Scientist: The target is the cell division protein ZapA from a Hyphomicrobiaceae bacterium: MIFRSMGQVSVTLNSRSYRLACEDGEEARLVELATHVKERVDALTTEFGQVGDERLLLMAALLIADELWDTREALEVQIEEATEMLRQLTEPDAPASEDDKSSGEAAKTA

The starting design is a 64-residue minibinder: PSPTEARRRAMLGIVLASMQIDDMRTTGSGRRRRDDQRDLDRVLRVFRAAGDPAARNTVLRLAA

Structure prediction before any mutation:
Amino acid sequence: MIFRSMGQVSVTLNSRSYRLACEDGEEARLVELATHVKERVDALTTEFGQVGDERLLLMAALLIADELWDTREALEVQIEEATEMLRQLTEPDAPASEDDKSSGEAAKTA
Amino acid sequence: PSPTEARRRAMLGIVLASMQIDDMRTTGSGRRRRDDQRDLDRVLRVFRAAGDPAARNTVLRLAA
């Protein structure tokens, strides 16, 4: 026996229990992931019925993948927005010339 | 339901129906075929209740 203990998590998906081994300290993460999958399997079962574990797991995987794709797209949009903000702050040809005109006028009025 | 939820329901229902139809075509008679027919009828009811005639028609074309 190489290690005296291993982590283990039990999860129930569609009324079927799975015992999952893991490294010590990984139990909470594995529970979180399994809970995420279980929520989607349960929702699909409610909507479409008991259509079989294999089908429900495939459908849950497709649903999770679609959620991932939507998250990736939303992130890309936010990265583009942040990149543009940074460009405007760091490039000398941004609207700084309009701000310079205003600053120059104030300096002259003194 | 949001447009995203409706799209996902249609996609997953059509995928499910496709798997059920393929299994019925490759499976012999018996309890599994009857279960698949019952489950296919449920998919059609889901789309009727959701008011999604396009998804329902897609399932019917698959079954033809």
């Amino acid at each position: 026996m190489i290690f005296r203990s291993m982590g283990q998590v039990s999860v129930t998906l569609n009324s079927r229990s799975y015992r999952l081994a893991c490294e010590d300290g990984e139990e909470a993460r594995l529970v979180e992931l399994a809970t995420h999958v279980k929520e989607r399997v349960d929702a699909l079962t409610t909507e479409f019925g008991q259509v079989g574990d294999e089908r429900l797991l495939l459908m849950a995987a497709l649903l999770i993948a679609d959620e991932l794709w939507d998250t990736r797209e939303a992130l890309e949009v936010q990265i583009e927005e942040a990149t543009e903000m940074l460009r405007q702050l760091t490039e000398p040809d941004a609207p700084a010339s309009e701000d310079d005109k205003s600053s120059g006028e104030a300096a002259k009025t003194a | 339901p949001s447009p995203t939820e409706a799209r996902r329901r249609a996609m997953l229902g059509i995928v499910l129906a496709s798997m059920q139809i393929d299994d019925m075509r490759t499976t012999g008679s018996g309890r599994r075929r009857r279960d698949d027919q019952r489950d296919l009828d449920r998919v059609l009811r889901v789309f009727r209740a959701a008011g999604d005639p396009a998804a329902r028609n897609t399932v019917l074309r698959l079954a033809a």

Where do they meet?

Colleague: The binder's first helix lies along a largely helical site, with the target's acidic D66 and D70 at one end, hydrophobic F48, M59, L62 and L63 in the middle, and R55 at the other end. Its second helix sits by the target's loop around G49 and V51. Every structure here, like every gain, loss or tie, is a computational estimate and not a measurement.

Scientist: The binder's R7 forms salt bridges with the target's D66 and D70. Does R7→E weaken or strengthen binding?

Colleague: It weakens predicted binding greatly, and no reliable pose emerges. A carboxylate facing two aspartates probably turns attraction into repulsion.

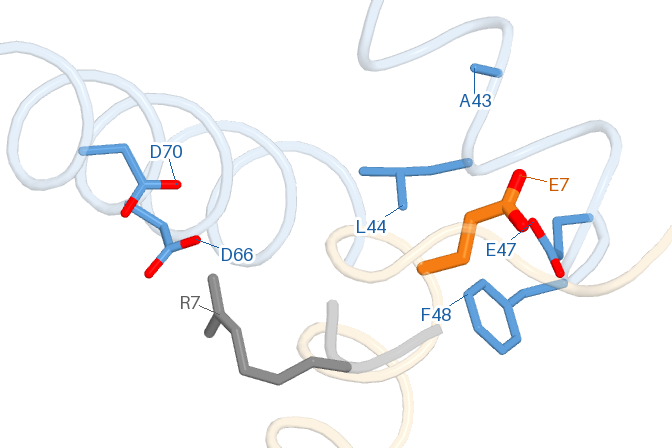
R7→E overlaid on the earlier pose near the target's D66 and D70, with the old side chain gray, the new one orange and target residues blue. Here and below, any dashes link polar atoms that lie close in one sampled model; a bond that most other predictions lack is treated as absent in the text.

Scientist: D36, on the binder's second helix, forms a salt bridge with the target's R55. Would D36→N be preferred over the running best?

Colleague: Yes, it is predicted to bind better and becomes the running best. The asparagine hydrogen-bonds to R55. Charge seems dispensable here, though the contacts don't explain the gain.

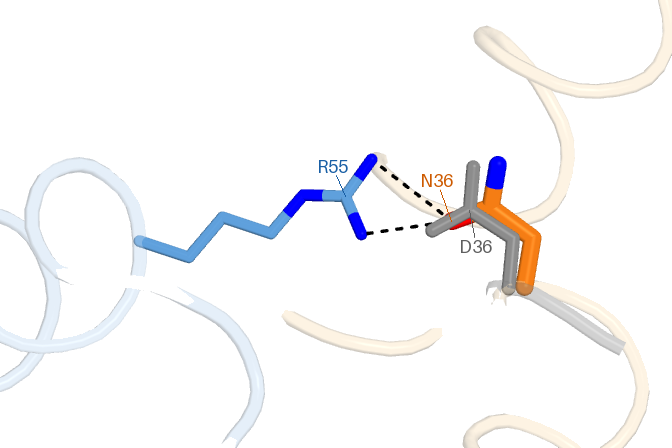
D36→N beside the target's R55.

Scientist: On the same helix, V46 rests against the target's E47 and F48. Evaluate V46→P against the running best.

Colleague: It probably underperforms by a wide margin. Proline makes no lasting contact, and despite new packing from the first helix, the binder's N36, D39 and R42 lose interactions with the target's R55, V51 and T46, respectively. Lacking a backbone NH, proline may distort the second helix.

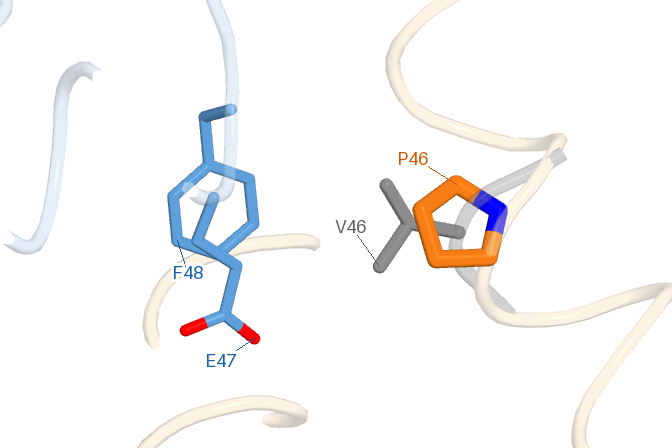
V46→P with the target's E47 and F48.

Scientist: E5, early in the binder's first helix, has no consistent target contact. Rate E5→A as positive, negative or null for affinity.

Colleague: Null, most likely. Alanine also stays clear of the target, so there is presumably little to gain or lose. We keep the glutamate.

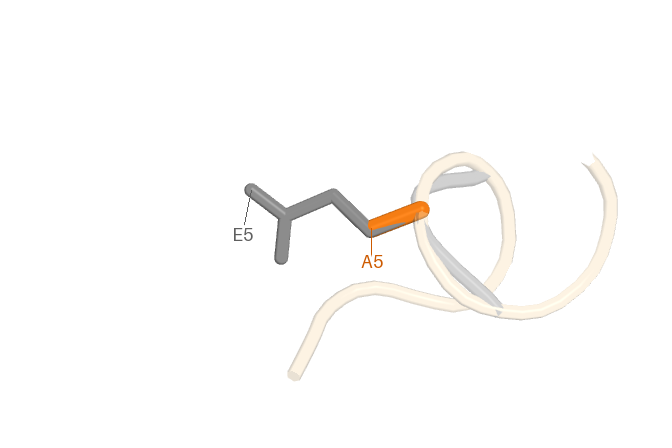
E5→A, with no target residue near enough to draw.

Scientist: D23, farther along that helix, forms a salt bridge with the target's R55. Is D23→N a neutral change?

Colleague: No, it is predicted to be very detrimental, leaving no dependable pose. Asparagine has nearly the same shape, which points to the negative charge as what matters here.

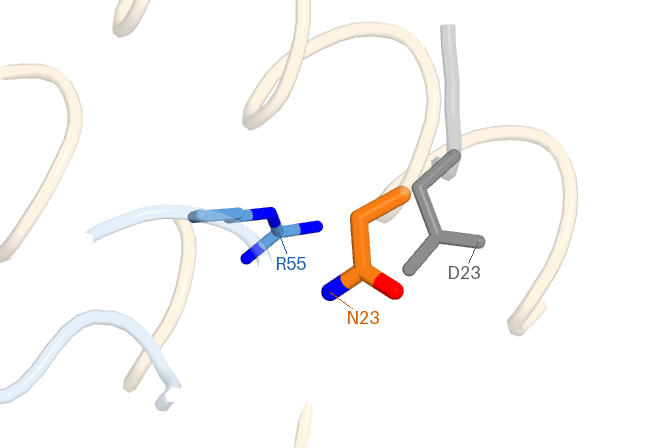
D23→N beside the target's R55.

Scientist: Back to the binder's R7, paired with the target's D66 and D70. Does R7→Y strengthen or weaken binding?

Colleague: It weakens it sharply in the prediction. Tyrosine only grazes D66, and the binder shifts position. An uncharged ring apparently cannot replace those salt bridges.

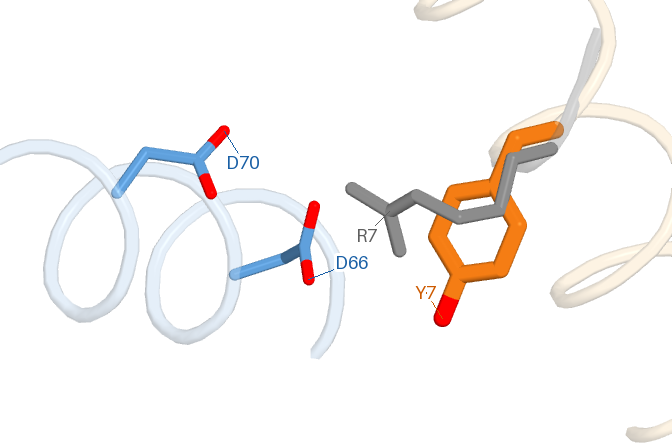
R7→Y with the target's D66 and D70.

Scientist: The binder's R8 pairs with the same aspartates and lies against the target's L63 and E67. Would R8→Y be preferred?

Colleague: No, the running best is expected to bind far better, and the mutant has no trustworthy pose. The acidic patch seems to need a positive partner here too.

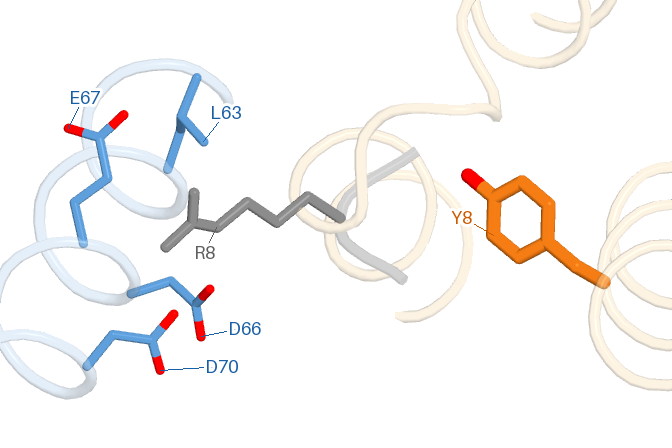
R8→Y overlaid on the earlier pose, with the target's L63, D66, E67 and D70.

Scientist: Take the binder's V46 again, against the target's E47 and F48. How does V46→K compare with the running best?

Colleague: It probably falls far short. Lysine touches E47 and hydrogen-bonds to its backbone, and the first helix gains some packing. But contact with F48 goes, and the binder's R42 loses both its own F48 packing and its hydrogen bonds to the target's T46 and E47 backbone. Proline also disturbs R42, so valine may help seat this helix.

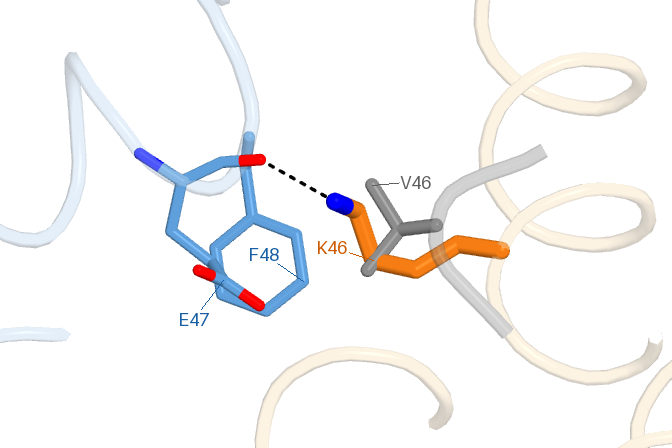
V46→K with the target's E47 and F48.

Scientist: And the binder's D23, with its salt bridge to the target's R55: is D23→Q positive, negative or null?

Colleague: Negative, most likely, though less severe than asparagine. Glutamine just brushes R55. Both neutral amides fare worse, supporting a need for the charge.

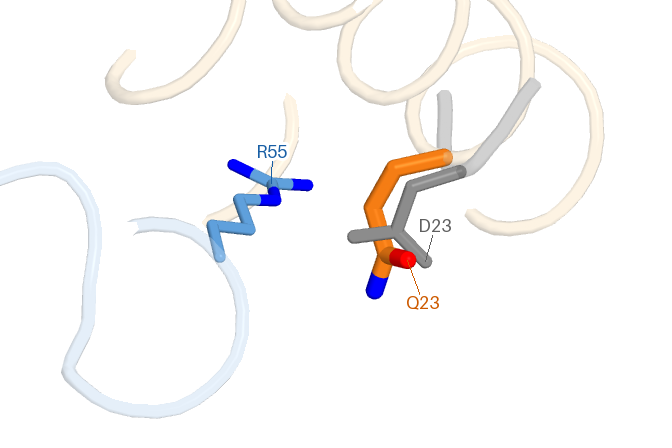
D23→Q beside the target's R55.

Scientist: Is R7→K neutral, given that the binder's arginine bridges the target's D66 and D70?

Colleague: No, it is computed to be detrimental, though milder than glutamate or tyrosine. Lysine scarcely reaches either aspartate. Charge probably helps, but arginine's longer reach and broad guanidinium group seem necessary to hold both.

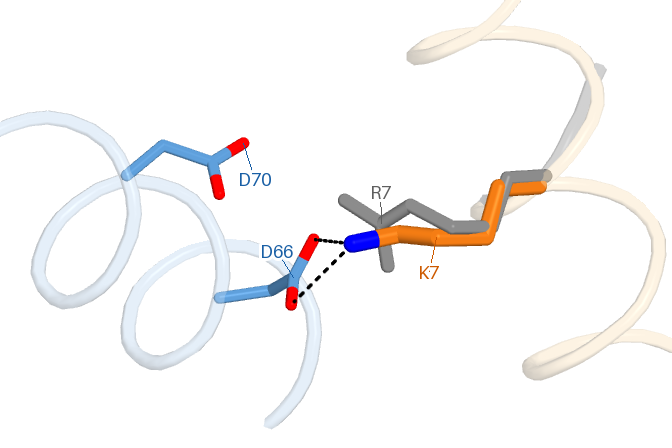
R7→K with the target's D66 and D70.

Scientist: The binder's R8 engages the target's L63, E67 and both aspartates. Does R8→K weaken or strengthen binding?

Colleague: It weakens modelled binding, less drastically than tyrosine. Both salt bridges and the L63 contact survive, but packing against E67 disappears. Arginine probably contributes shape as well as charge.

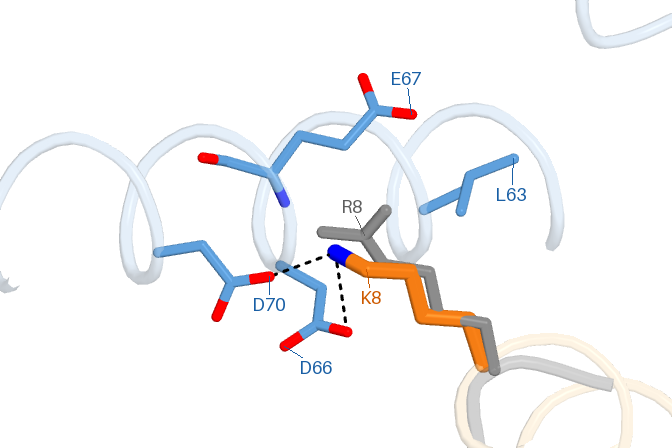
R8→K with the target's L63, D66, E67 and D70.

Scientist: Next door, the binder's R9 lies against the target's E47 and forms a salt bridge with it. Would R9→K be preferred?

Colleague: No, neither is predicted to bind better, so arginine stays. Lysine preserves both interactions, suggesting that either long, positive side chain serves.

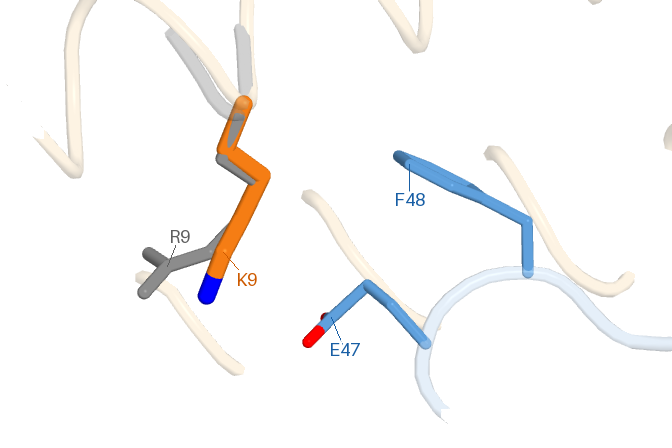
R9→K with the target's E47 and F48.

Scientist: G13, within the binder's first helix, lightly touches the target's F48. Evaluate G13→A.

Colleague: It probably does much worse than the running best, and no convincing pose is found. Alanine usually stabilizes helices, but here even a methyl group may crowd F48 or the binder's own packing.

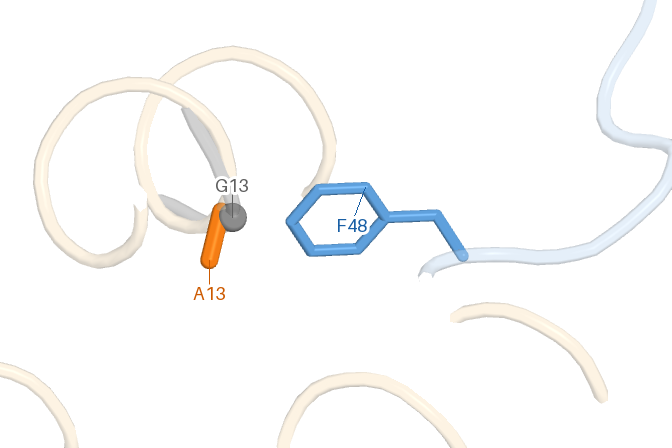
G13→A beside the target's F48.

Scientist: The binder's L12 nestles against the target's M59 and L63. How would you rate L12→F for affinity?

Colleague: Strongly negative, most likely. The ring contacts L62 and L63 while leaving M59. The binder's M19 picks up M59, but its M11, V15 and L16 lose the target's D66, L62 and R55, respectively. The extra bulk seems to unsettle neighboring contacts.

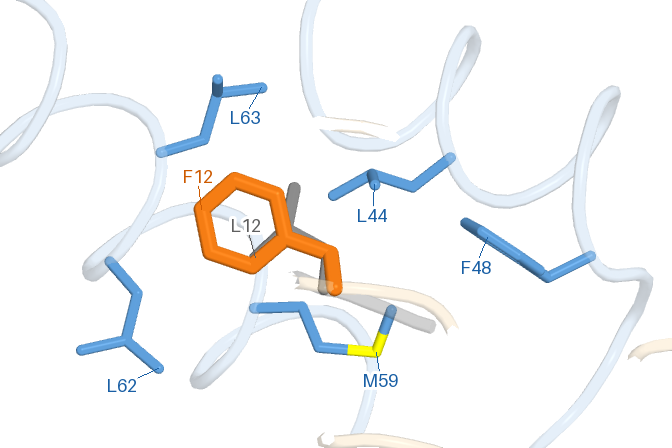
L12→F among the target's L44, F48, M59, L62 and L63.

Scientist: Q20, on the binder's first helix, skims the target's V51 and R55. Is Q20→L neutral?

Colleague: No, it is predicted to be beneficial, and joins D36→N in the running best. Leucine settles against R55 and the binder's M19 gains the target's M59, although the binder's N36 loses its hydrogen bond to R55. Arginine has a hydrocarbon stalk, which leucine probably covers better than glutamine does.

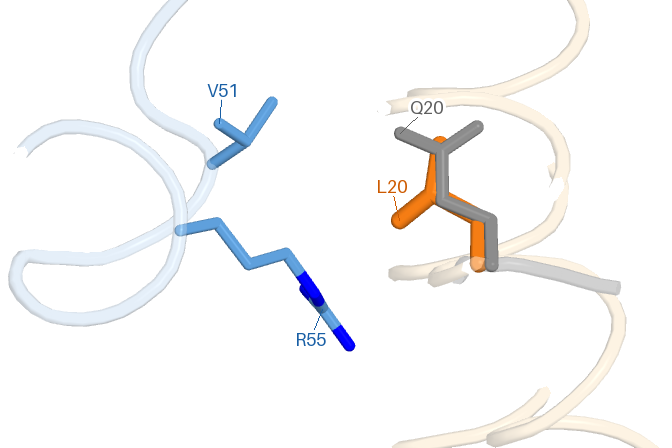
Q20→L with the target's V51 and R55.

Scientist: The binder's L16 sits against the target's F48, V51 and M59. Does L16→V strengthen or weaken binding?

Colleague: It is expected to weaken it. Valine retains V51 and M59 but loses F48, and the binder's M19 slips off M59. The shorter side chain probably underfills this space.

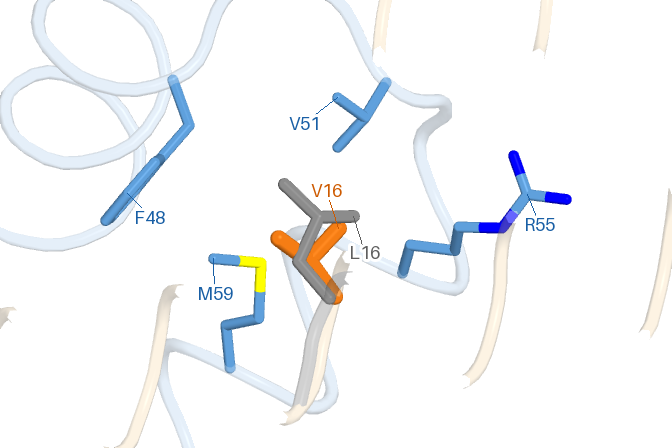
L16→V among the target's F48, V51, R55 and M59.

Scientist: T4, near the binder's N-terminus, makes glancing contact with the target's D70. Would T4→V be preferred?

Colleague: No, their predicted binding is about equal, so threonine stays. Valine touches D70 just as lightly, suggesting that the hydroxyl adds little.

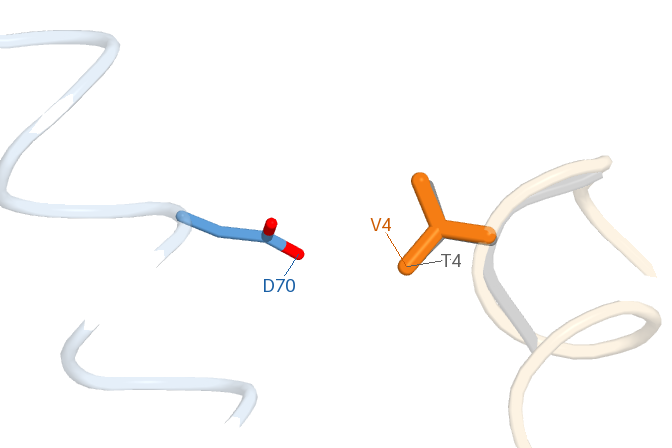
T4→V beside the target's D70.

Scientist: Which design comes out best overall?

Colleague: The one carrying D36→N + Q20→L, predicted to bind far better than the start, with a confidently modelled interface: PSPTEARRRAMLGIVLASMLIDDMRTTGSGRRRRDNQRDLDRVLRVFRAAGDPAARNTVLRLAA

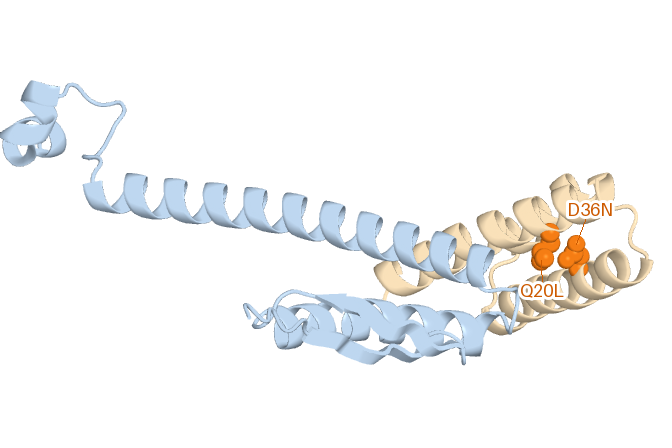
The final complex, with the target pale blue, the binder pale orange and the side chains that differ from the start as orange spheres.

Scientist: So what does this target want from a binder?

Colleague: The predictions favor opposite charges at the two ends and close packing between them. Against the target's D66 and D70, they favor arginines at binder positions 7 and 8, where even lysine falls short. Against the target's R55, they favor aspartate at 23, leucine at 20 and a neutral asparagine at 36.

In the middle, leucines at binder positions 12 and 16 fit the target's hydrophobic surface, flanked by V15 and M19, with glycine at 13. On the second helix, V46 appears to support R42's hold on the target's backbone. Binder positions 4, 5 and 9 tolerate the substitutions tried.

The changes to avoid, by these predictions, are removing the charge at 7, 8 or 23, adding bulk at 12 or 13, shortening 16, and putting proline or lysine at 46.